# Side-chain swaps in a nanobody against an ApaG domain

The target is the ApaG domain from a Verrucomicrobiales bacterium: MPSLEAPADKPHPFVYFVTIKNNSDKTVKICGRKWVITGSNREKTIVEGDGVVGQFPKISVGDNFSYNSYHVVDSDCVVEGSFFGETDTGIPIFTRIPRFELNVPKWA

The starting nanobody, numbered sequentially like the target: EVQLVESGGGLVQAGESLRLSCAASGSIPGLLSIGWYRQPPGKQREGVAAITDNGDRAYAESVKGRFAISKANAKNTVYLQMNSLRPEDTAVYYCKVVTLRGSYWGQGTQVTVSS

Modelled complex:
């Protein structure tokens, strides 16, 4: 009889910190984000969210906005993502987050 | 512990829609996500869609744009709207609740899409 509490079913929340800095010459509003999570079997999961942590921050020139959040992953994966938004004059903006890996700890 | 009630499965023709529902009992301390996995005939269980407590919606690439996950008004009830169904969507669909203390699975509901 298999155990349903075996390590393969344990969730692994990955907590991350992000600081979004406005190095442009205009106020920007962050409208959303998109993440592509590629698992070890090359399956892709598309994660989308409006704003960041329930907010649509307006970031003045030279200012920043910091937050933390999490993804729940089942196995080793690679994460790529973007924030998108607009300037105070409505011009769309994008900023990519560098690709990074999440590695699930191995159990002894 | 956590009780899950799934509903909405059935037999439909390709191109049609179904809406699955998953209701989790009460308040769930440490809730991280509620979502759906499916097990096609003769294949391993695979993730379909999830909605996290922080508001993100995740989709397998194969269903993105056809399926939409949503959560009812601060309740622990999650809906999966499945549009433009294809025969390859045929599977037993399982609700999964993920918490800091572990994962909980529903009993499964059959979805069959005929050509």
């Amino acid at each position: 009889m298999p155990s349903l509490e075996a390590p393969a079913d344990k969730p692994h929340p990955f907590v991350y910190f992000v600081t979004i800095k406005n190095n442009s010459d205009k106020t920007v509003k962050i409208c959303g984000r998109k993440w592509v999570i590629t698992g070890s079997n090359r399956e892709k999961t598309i994660v989308e969210g409006d704003g960041v942590v329930g907010q649509f921050p307006k970031i003045s020139v030279g200012d920043n906005f910091s937050y933390n959040s999490y993804h729940v992953v089942d196995s080793d994966c690679v994460v790529e993502g973007s924030f998108f938004g607009e300037t105070d004059t409505g011009i769309p903006i994008f900023t990519r987050i560098p690709r990074f890996e999440l590695n699930v700890p191995k159990w002894a | 512990e956590v009780q899950l009630v799934e509903s909405g499965g059935g037999l439909v023709q390709a191109g049609e829609s179904l809406r699955l529902s998953c209701a989790a009992s009460g308040s769930i301390p440490g809730l991280l996500s509620i979502g759906w996995y499916r097990q096609p005939p003769g294949k391993q269980r695979e993730g379909v869609a999830a909605i996290t407590d922080n508001g993100d919606r995740a989709y397998a690439e194969s269903v993105k744009g056809r399926f939409a996950i949503s959560k009812a008004n601060a309740k622990n009830t999650v809906y999966l709207q499945m549009n433009s169904l294809r025969p390859e969507d045929t599977a037993v669909y399982y609700c999964k609740v993920v918490t800091l203390r572990g994962s909980y699975w529903g009993q499964g509901t059959q979805v069959t899409v005929s050509s």

All structures and binding effects here are model predictions, not experimental findings.

Design 1. The Tyr59Pro + Leu100Tyr variant was predicted to bind far less strongly than the starting nanobody, our first baseline. No reliable pose emerged. Tyr59, in CDR2, had made a backbone-to-backbone hydrogen bond with target Ile46, while Leu100, in CDR3, had no steady contact. Proline lacks an amide hydrogen and restricts the backbone, so it may have spoiled that pairing.

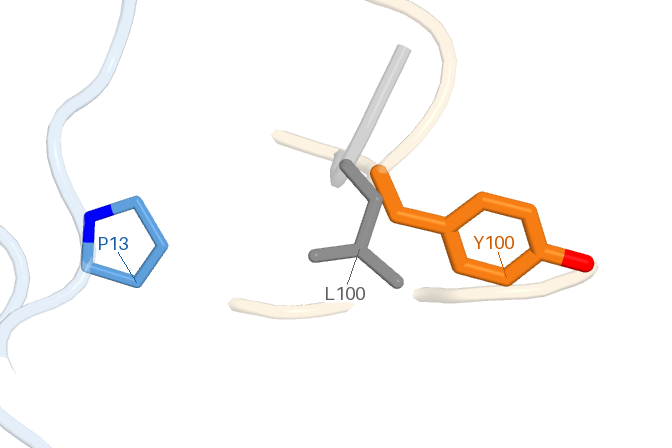
Leu100Tyr overlaid on the baseline pose near target Pro13, with the old side chain gray, the new one orange and target residues blue. The close-ups each come from a single predicted structure, whose polar contacts are dashed; only those that persist from model to model count as bonds in the text.

Design 2. What Asn54Ala + Asp56Pro produced was much weaker predicted binding, with no dependable pose. In CDR2, Asn54 had hydrogen-bonded to target Ser69, and Asp56 had formed a salt bridge with target Arg33 while resting against Val47. Neither new side chain can make those polar interactions, so either swap could have been responsible.

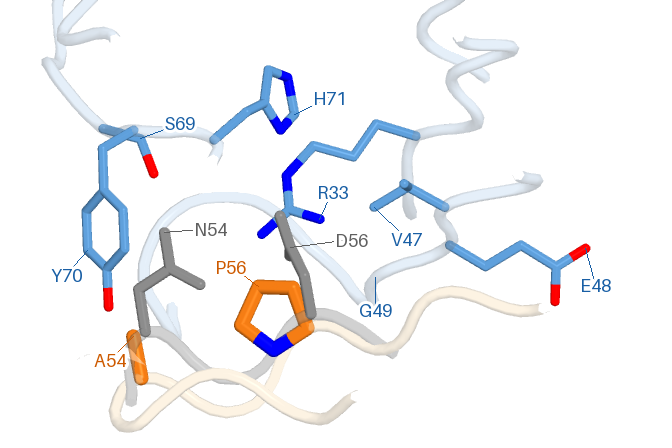
Asn54Ala + Asp56Pro overlaid on the baseline pose, with target residues including Arg33, Val47 and Ser69.

Design 3. When Asp53Lys + Arg57Lys was introduced, predicted binding declined sharply and the pose became uncertain. Both CDR2 residues had made hydrogen bonds involving backbone atoms, Asp53 with target Tyr70 and Arg57 with target Glu48. Reversing the charge at 53 was the more drastic change, but the contacts do not single out either swap.

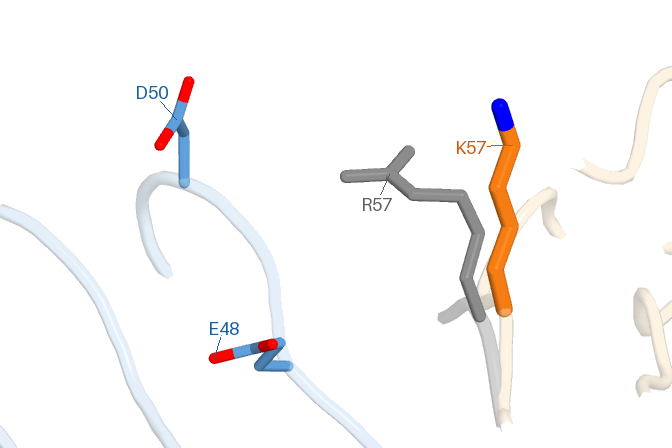
Arg57Lys beside target Glu48 and Asp50.

Design 4. The Leu32Tyr + Tyr59His variant bound far less tightly in the model, which could not place it confidently. Leu32, in CDR1, had nestled against target Pro13, Tyr70 and Val72, with a backbone hydrogen bond to Tyr70. A larger, more polar tyrosine may fit that hydrophobic patch poorly. Histidine could also have disturbed the pairing of position 59 with target Ile46.

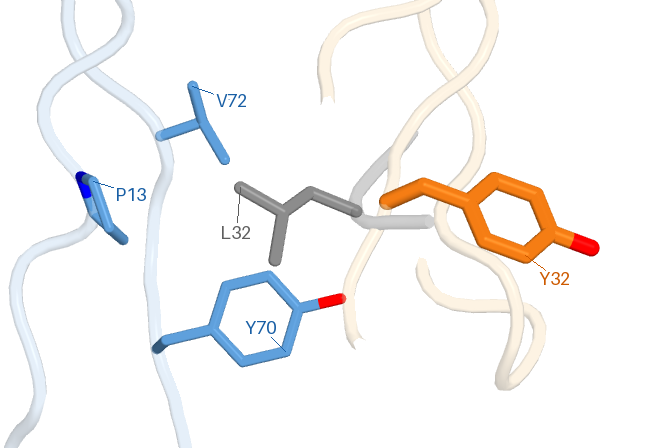
Leu32Tyr overlaid on the baseline pose among target Pro13, Tyr70 and Val72.

Design 5. Adding Ser33Glu + Ala58Ile made predicted binding tighter, and this became the baseline. In CDR2, Ala58 had only grazed target Thr45, Ile46 and Val47, whereas isoleucine packed against Val47, a plausible hydrophobic gain. In CDR1, Ser33 had no steady contact, and glutamate just brushed target Val72. The binder's Arg57 also gained a salt bridge to target Asp50, while Asp53 lost its backbone hydrogen bond to target Tyr70.

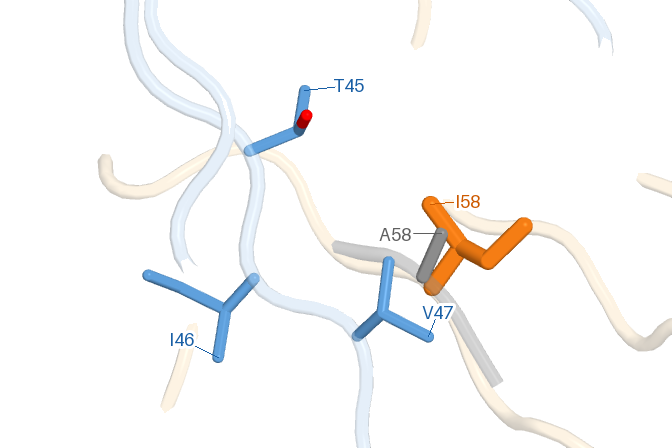
Ala58Ile alongside target Thr45, Ile46 and Val47.

Design 6. The Tyr59Trp + Val98Phe variant appeared, in the prediction, to bind less strongly than the baseline. Trp59 kept the backbone bond with target Ile46 and added packing on Glu48. In CDR3, Val98 had lain against target Pro11, and phenylalanine reached Val72 as well. However, the binder's Asp56 came away from target Val47, so the added bulk may have shifted the fit.

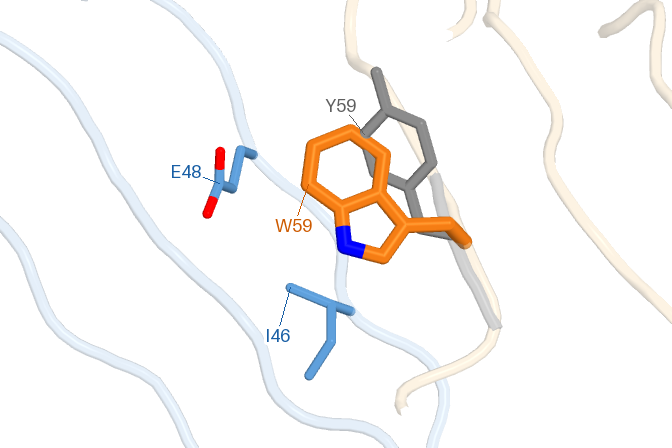
Tyr59Trp next to target Ile46 and Glu48.

Design 7. Asp56Asn + Ser103Glu produced much weaker predicted binding and no trustworthy pose. Asparagine is close to aspartate in shape but lacks the charge for a salt bridge with target Arg33. In CDR3, Ser103 had lightly touched target Asp9, so glutamate there risked repulsion between two acids. Both swaps had an electrostatic reason to hurt.

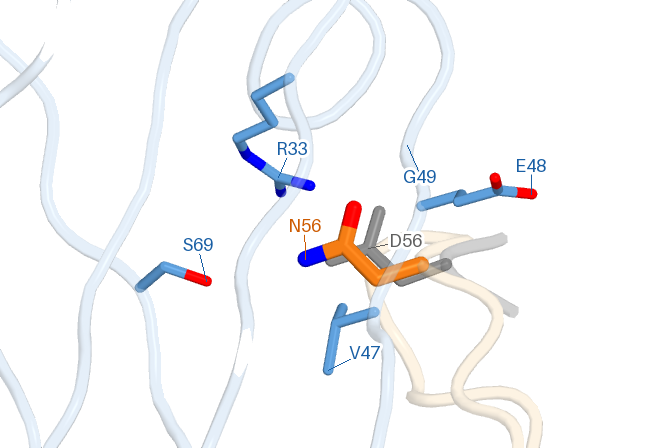
Asp56Asn overlaid on the baseline pose, with target residues including Arg33 and Val47.

Design 8. With Thr52Ala + Gly102Trp in place, predicted binding improved, and both swaps were carried forward. Their own contacts hardly changed: position 52 in CDR2 still skimmed target Tyr70, and position 102 in CDR3 still skimmed target Asp9 and Pro11. The gains came elsewhere. The binder's Glu33 packed against target Val72, Asp53 recovered its backbone hydrogen bond to target Tyr70, and Asn54 gained one to target Arg33. The loops may have settled more snugly, though neither swap can be credited alone.

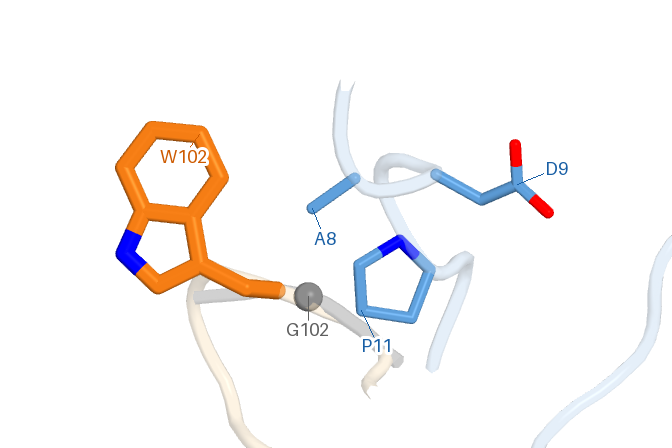
Gly102Trp near target Ala8, Asp9 and Pro11.

Design 9. The Asn54Asp + Ile58Gly variant was computed to bind much less tightly than the baseline, without a convincing pose. Asn54 had been hydrogen-bonding with target Arg33, Ser69 and Tyr70, as well as packing on Tyr70. Aspartate gives up the side-chain hydrogen-bond donor and adds a charge. Glycine at 58 removed the side chain that had covered target Val47, and probably loosened the backbone too.

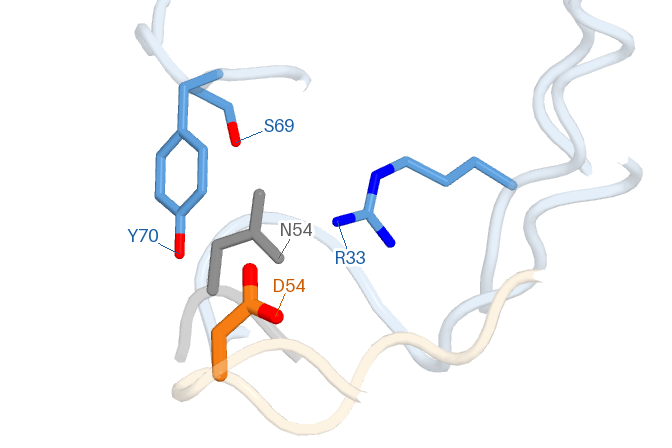
Asn54Asp among target Arg33, Ser69 and Tyr70.

Design 10. Adding Tyr59Ile + Thr99Trp weakened predicted binding greatly and left the pose unresolved. Isoleucine could in principle keep the backbone bond with target Ile46, so the binder may need a large ring at 59 for other reasons. Thr99, in CDR3, had only brushed target Pro11, and tryptophan might have reshaped that loop. The contacts leave the cause open.

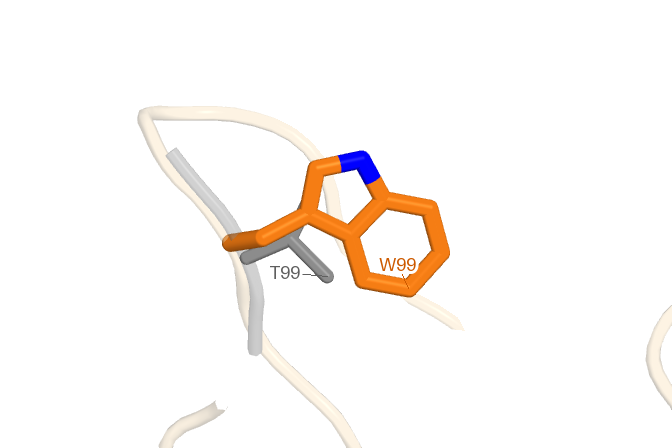
Thr99Trp overlaid on the baseline pose, with no target residue close enough to draw.

Design 11. The model suggested that Asp56Phe + Ile58Val bound far less strongly than the baseline, and it offered no firm pose. Phenylalanine put a bulky, uncharged ring where aspartate had paired with target Arg33. Valine shortened the side chain lying on target Val47. The lost charge seems the likelier cause, in keeping with the earlier swaps at 56.

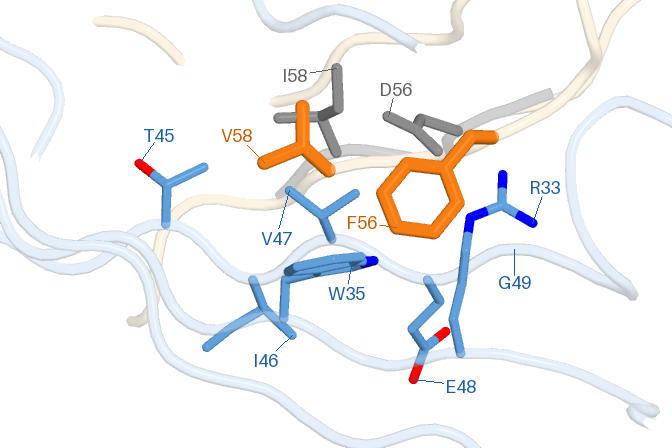
Asp56Phe + Ile58Val overlaid on the baseline pose, with target residues including Arg33, Trp35 and Val47.

Design 12. What Leu32Phe + Leu100Asn produced was weaker predicted binding. Phe32 kept leucine's contacts with target Pro13, Tyr70 and Val72, and position 100 still only grazed target Pro11. But the binder's Asn54 lost its backbone hydrogen bond to target Arg33 and its bond to the backbone of Tyr70. Since binder residues 32 and 54 both lean on Tyr70, a larger ring at one may have nudged the other.

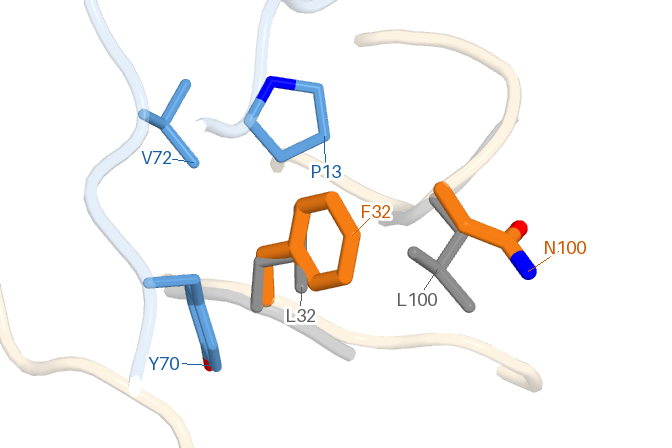
Leu32Phe + Leu100Asn, with target Pro13, Tyr70 and Val72.

Design 13. When Leu32Trp + Asp56Asn was introduced, predicted binding fell steeply, and no reliable pose was found. Tryptophan may be too large for the patch of target Pro13, Tyr70 and Val72 that leucine had occupied. Asparagine again removed the charge facing target Arg33. Both designs containing Asp56Asn fared poorly, although each carried a second suspect.

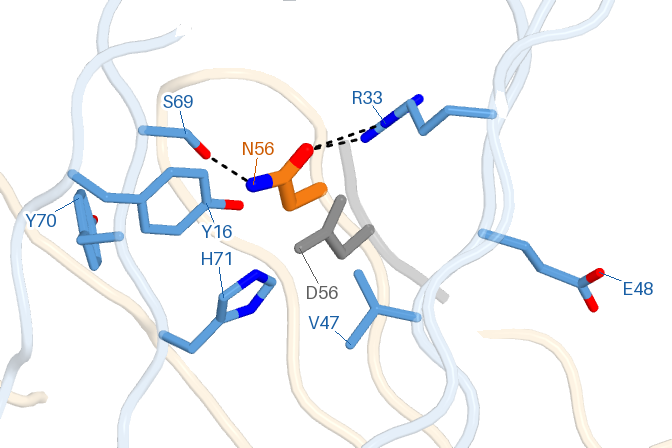
Asp56Asn with surrounding target residues, including Arg33, Val47 and Ser69.

Design 14. The Leu32Val + Thr99Lys variant was predicted to bind far less tightly than the baseline. Val32 held on to target Tyr70 and Val72 but no longer reached Pro13, and Lys99 lost threonine's faint touch on target Pro11. The binder's Asn54 shed the same two hydrogen bonds as in design 12. With smaller and larger replacements both appearing in poorer designs, leucine looked well sized for position 32.

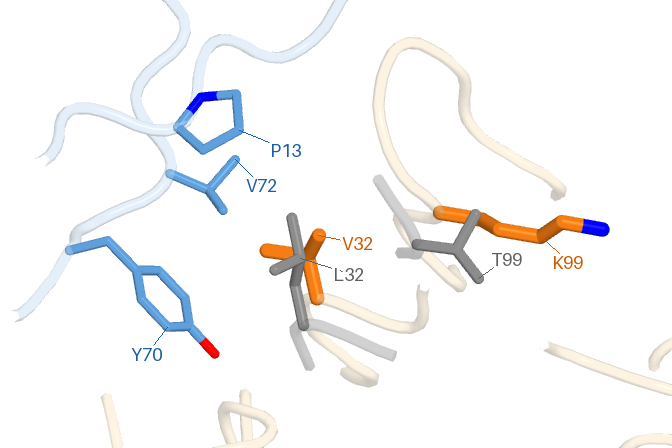
Leu32Val + Thr99Lys, with target Pro13, Tyr70 and Val72.

Design 15. Adding Ile34Met + Tyr59Trp tightened predicted binding, giving a new baseline. Position 34, in CDR1, had no steady target contact before or after. Trp59 again kept the backbone bond with target Ile46 and laid its broad ring against Glu48. The binder's framework Tyr37 gained a hydrogen bond and packing with target Asp74. On the other hand, the binder's Glu33 left target Val72, and its Glu46 came close to the like-charged target Glu43. Tyr59Trp had also appeared in design 6, so its value may depend on its partner and background, or Met34 may have helped indirectly.

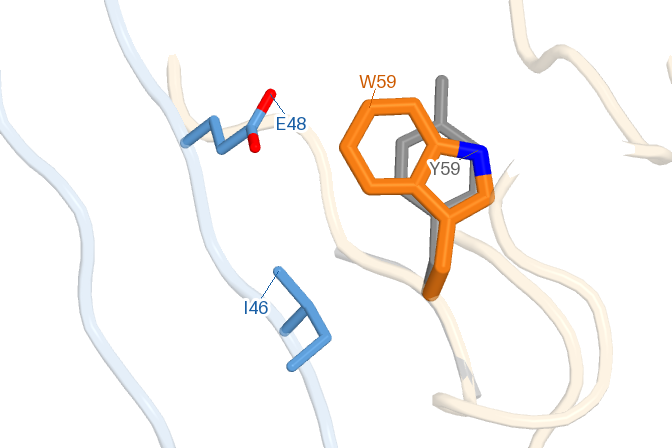
Tyr59Trp beside target Ile46 and Glu48.

Design 16. The Gly55Tyr + Leu100Phe variant seemed to bind less strongly than the baseline in the model. Gly55, in CDR2, had sat lightly against target Arg33, Glu48 and Gly49, but tyrosine found no steady contact. Phe100, like leucine, just brushed target Pro11. Although the binder's Glu33 returned to target Val72, Asn54 lost its backbone-involving hydrogen bonds with target Arg33 and Tyr70. Glycine may permit a turn that holds its neighbor in place.

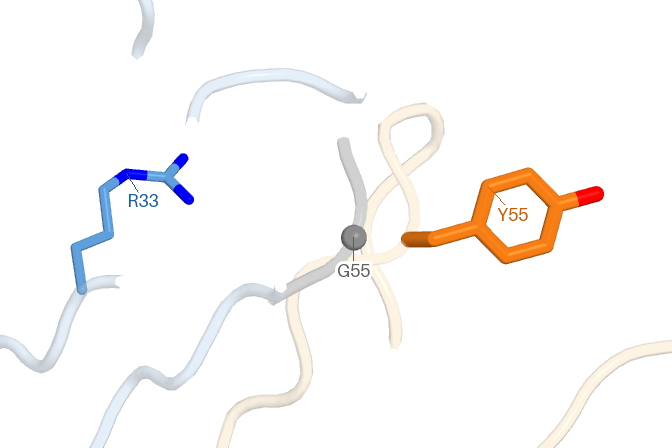
Gly55Tyr near target Arg33.

Design 17. Ala52Leu + Lys96Tyr produced much weaker predicted binding, with the pose in doubt. Lys96, in CDR3, had formed a salt bridge with target Asp74, which neutral tyrosine cannot reproduce. Ala52 had sat at the edge of target Tyr70, where leucine may have crowded the loop. Either could account for the drop.

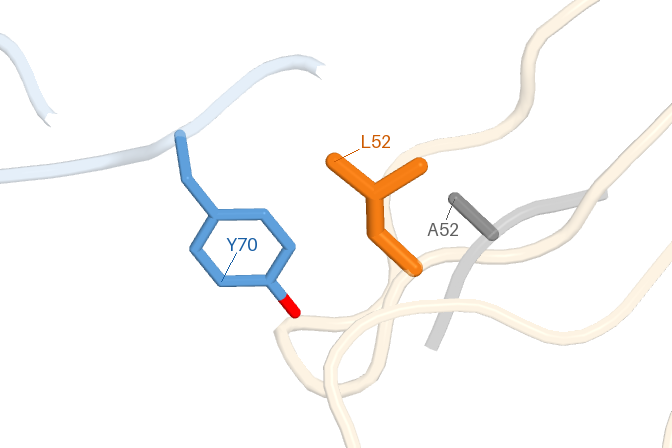
Ala52Leu beside target Tyr70.

Design 18. When Asn54Leu + Leu100Ile was introduced, predicted binding declined. Leucine is similar to asparagine in size but nonpolar, and the hydrogen bonds with target Arg33, Ser69 and Tyr70 gave way to a glancing contact with target Val53. Ile100 lost the light touch on target Pro11. The binder's Glu33 regained target Val72, while Glu61 stopped packing on target Ile46. The missing polar network was the likeliest cost.

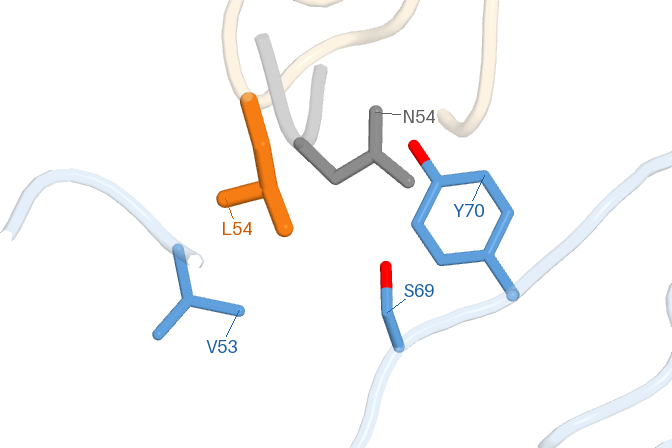
Asn54Leu with target Val53, Ser69 and Tyr70.

The best overall was design 15, carrying Ser33Glu + Ile34Met + Thr52Ala + Ala58Ile + Tyr59Trp + Gly102Trp. It was predicted to bind far better than the starting nanobody, with moderate confidence in its interface.

Its sequence was: EVQLVESGGGLVQAGESLRLSCAASGSIPGLLEMGWYRQPPGKQREGVAAIADNGDRIWAESVKGRFAISKANAKNTVYLQMNSLRPEDTAVYYCKVVTLRWSYWGQGTQVTVSS

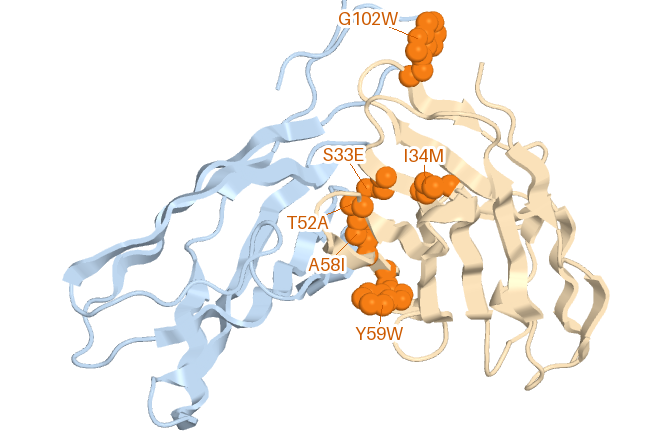
The final complex, with the target pale blue, the binder pale orange and side chains that differ from the start as orange spheres.

What did this target want? Swaps always came in pairs, so preferences at single positions are inferences. The predictions favored a binder that paired backbones with the target strand from Lys44 to Glu48, through binder positions 57, 59 and 61. Along that strand, they favored hydrophobic Ile58 on target Val47, with Trp59 and the salt-bridging Lys64 against target Glu48. They also favored a medium-sized aliphatic Leu32 on target Pro13, Tyr70 and Val72, with Val98 covering target Pro11 and Val72.

On the polar side, the predictions favored a neutral amide at 54 for target Arg33, Ser69 and Tyr70, an acid at 56 for target Arg33, and Lys96 and Tyr37 for target Asp74. The binder's Ser103 and Trp105 added hydrogen bonds to target Asp9. Small residues were preferred at binder positions 52 and 55.

The changes to avoid, on these predictions, were removing the charge at 56 or 96, replacing Asn54, resizing Leu32, shrinking Ile58, and putting proline or a smaller side chain at 59. An acid facing target Asp9 also looked risky.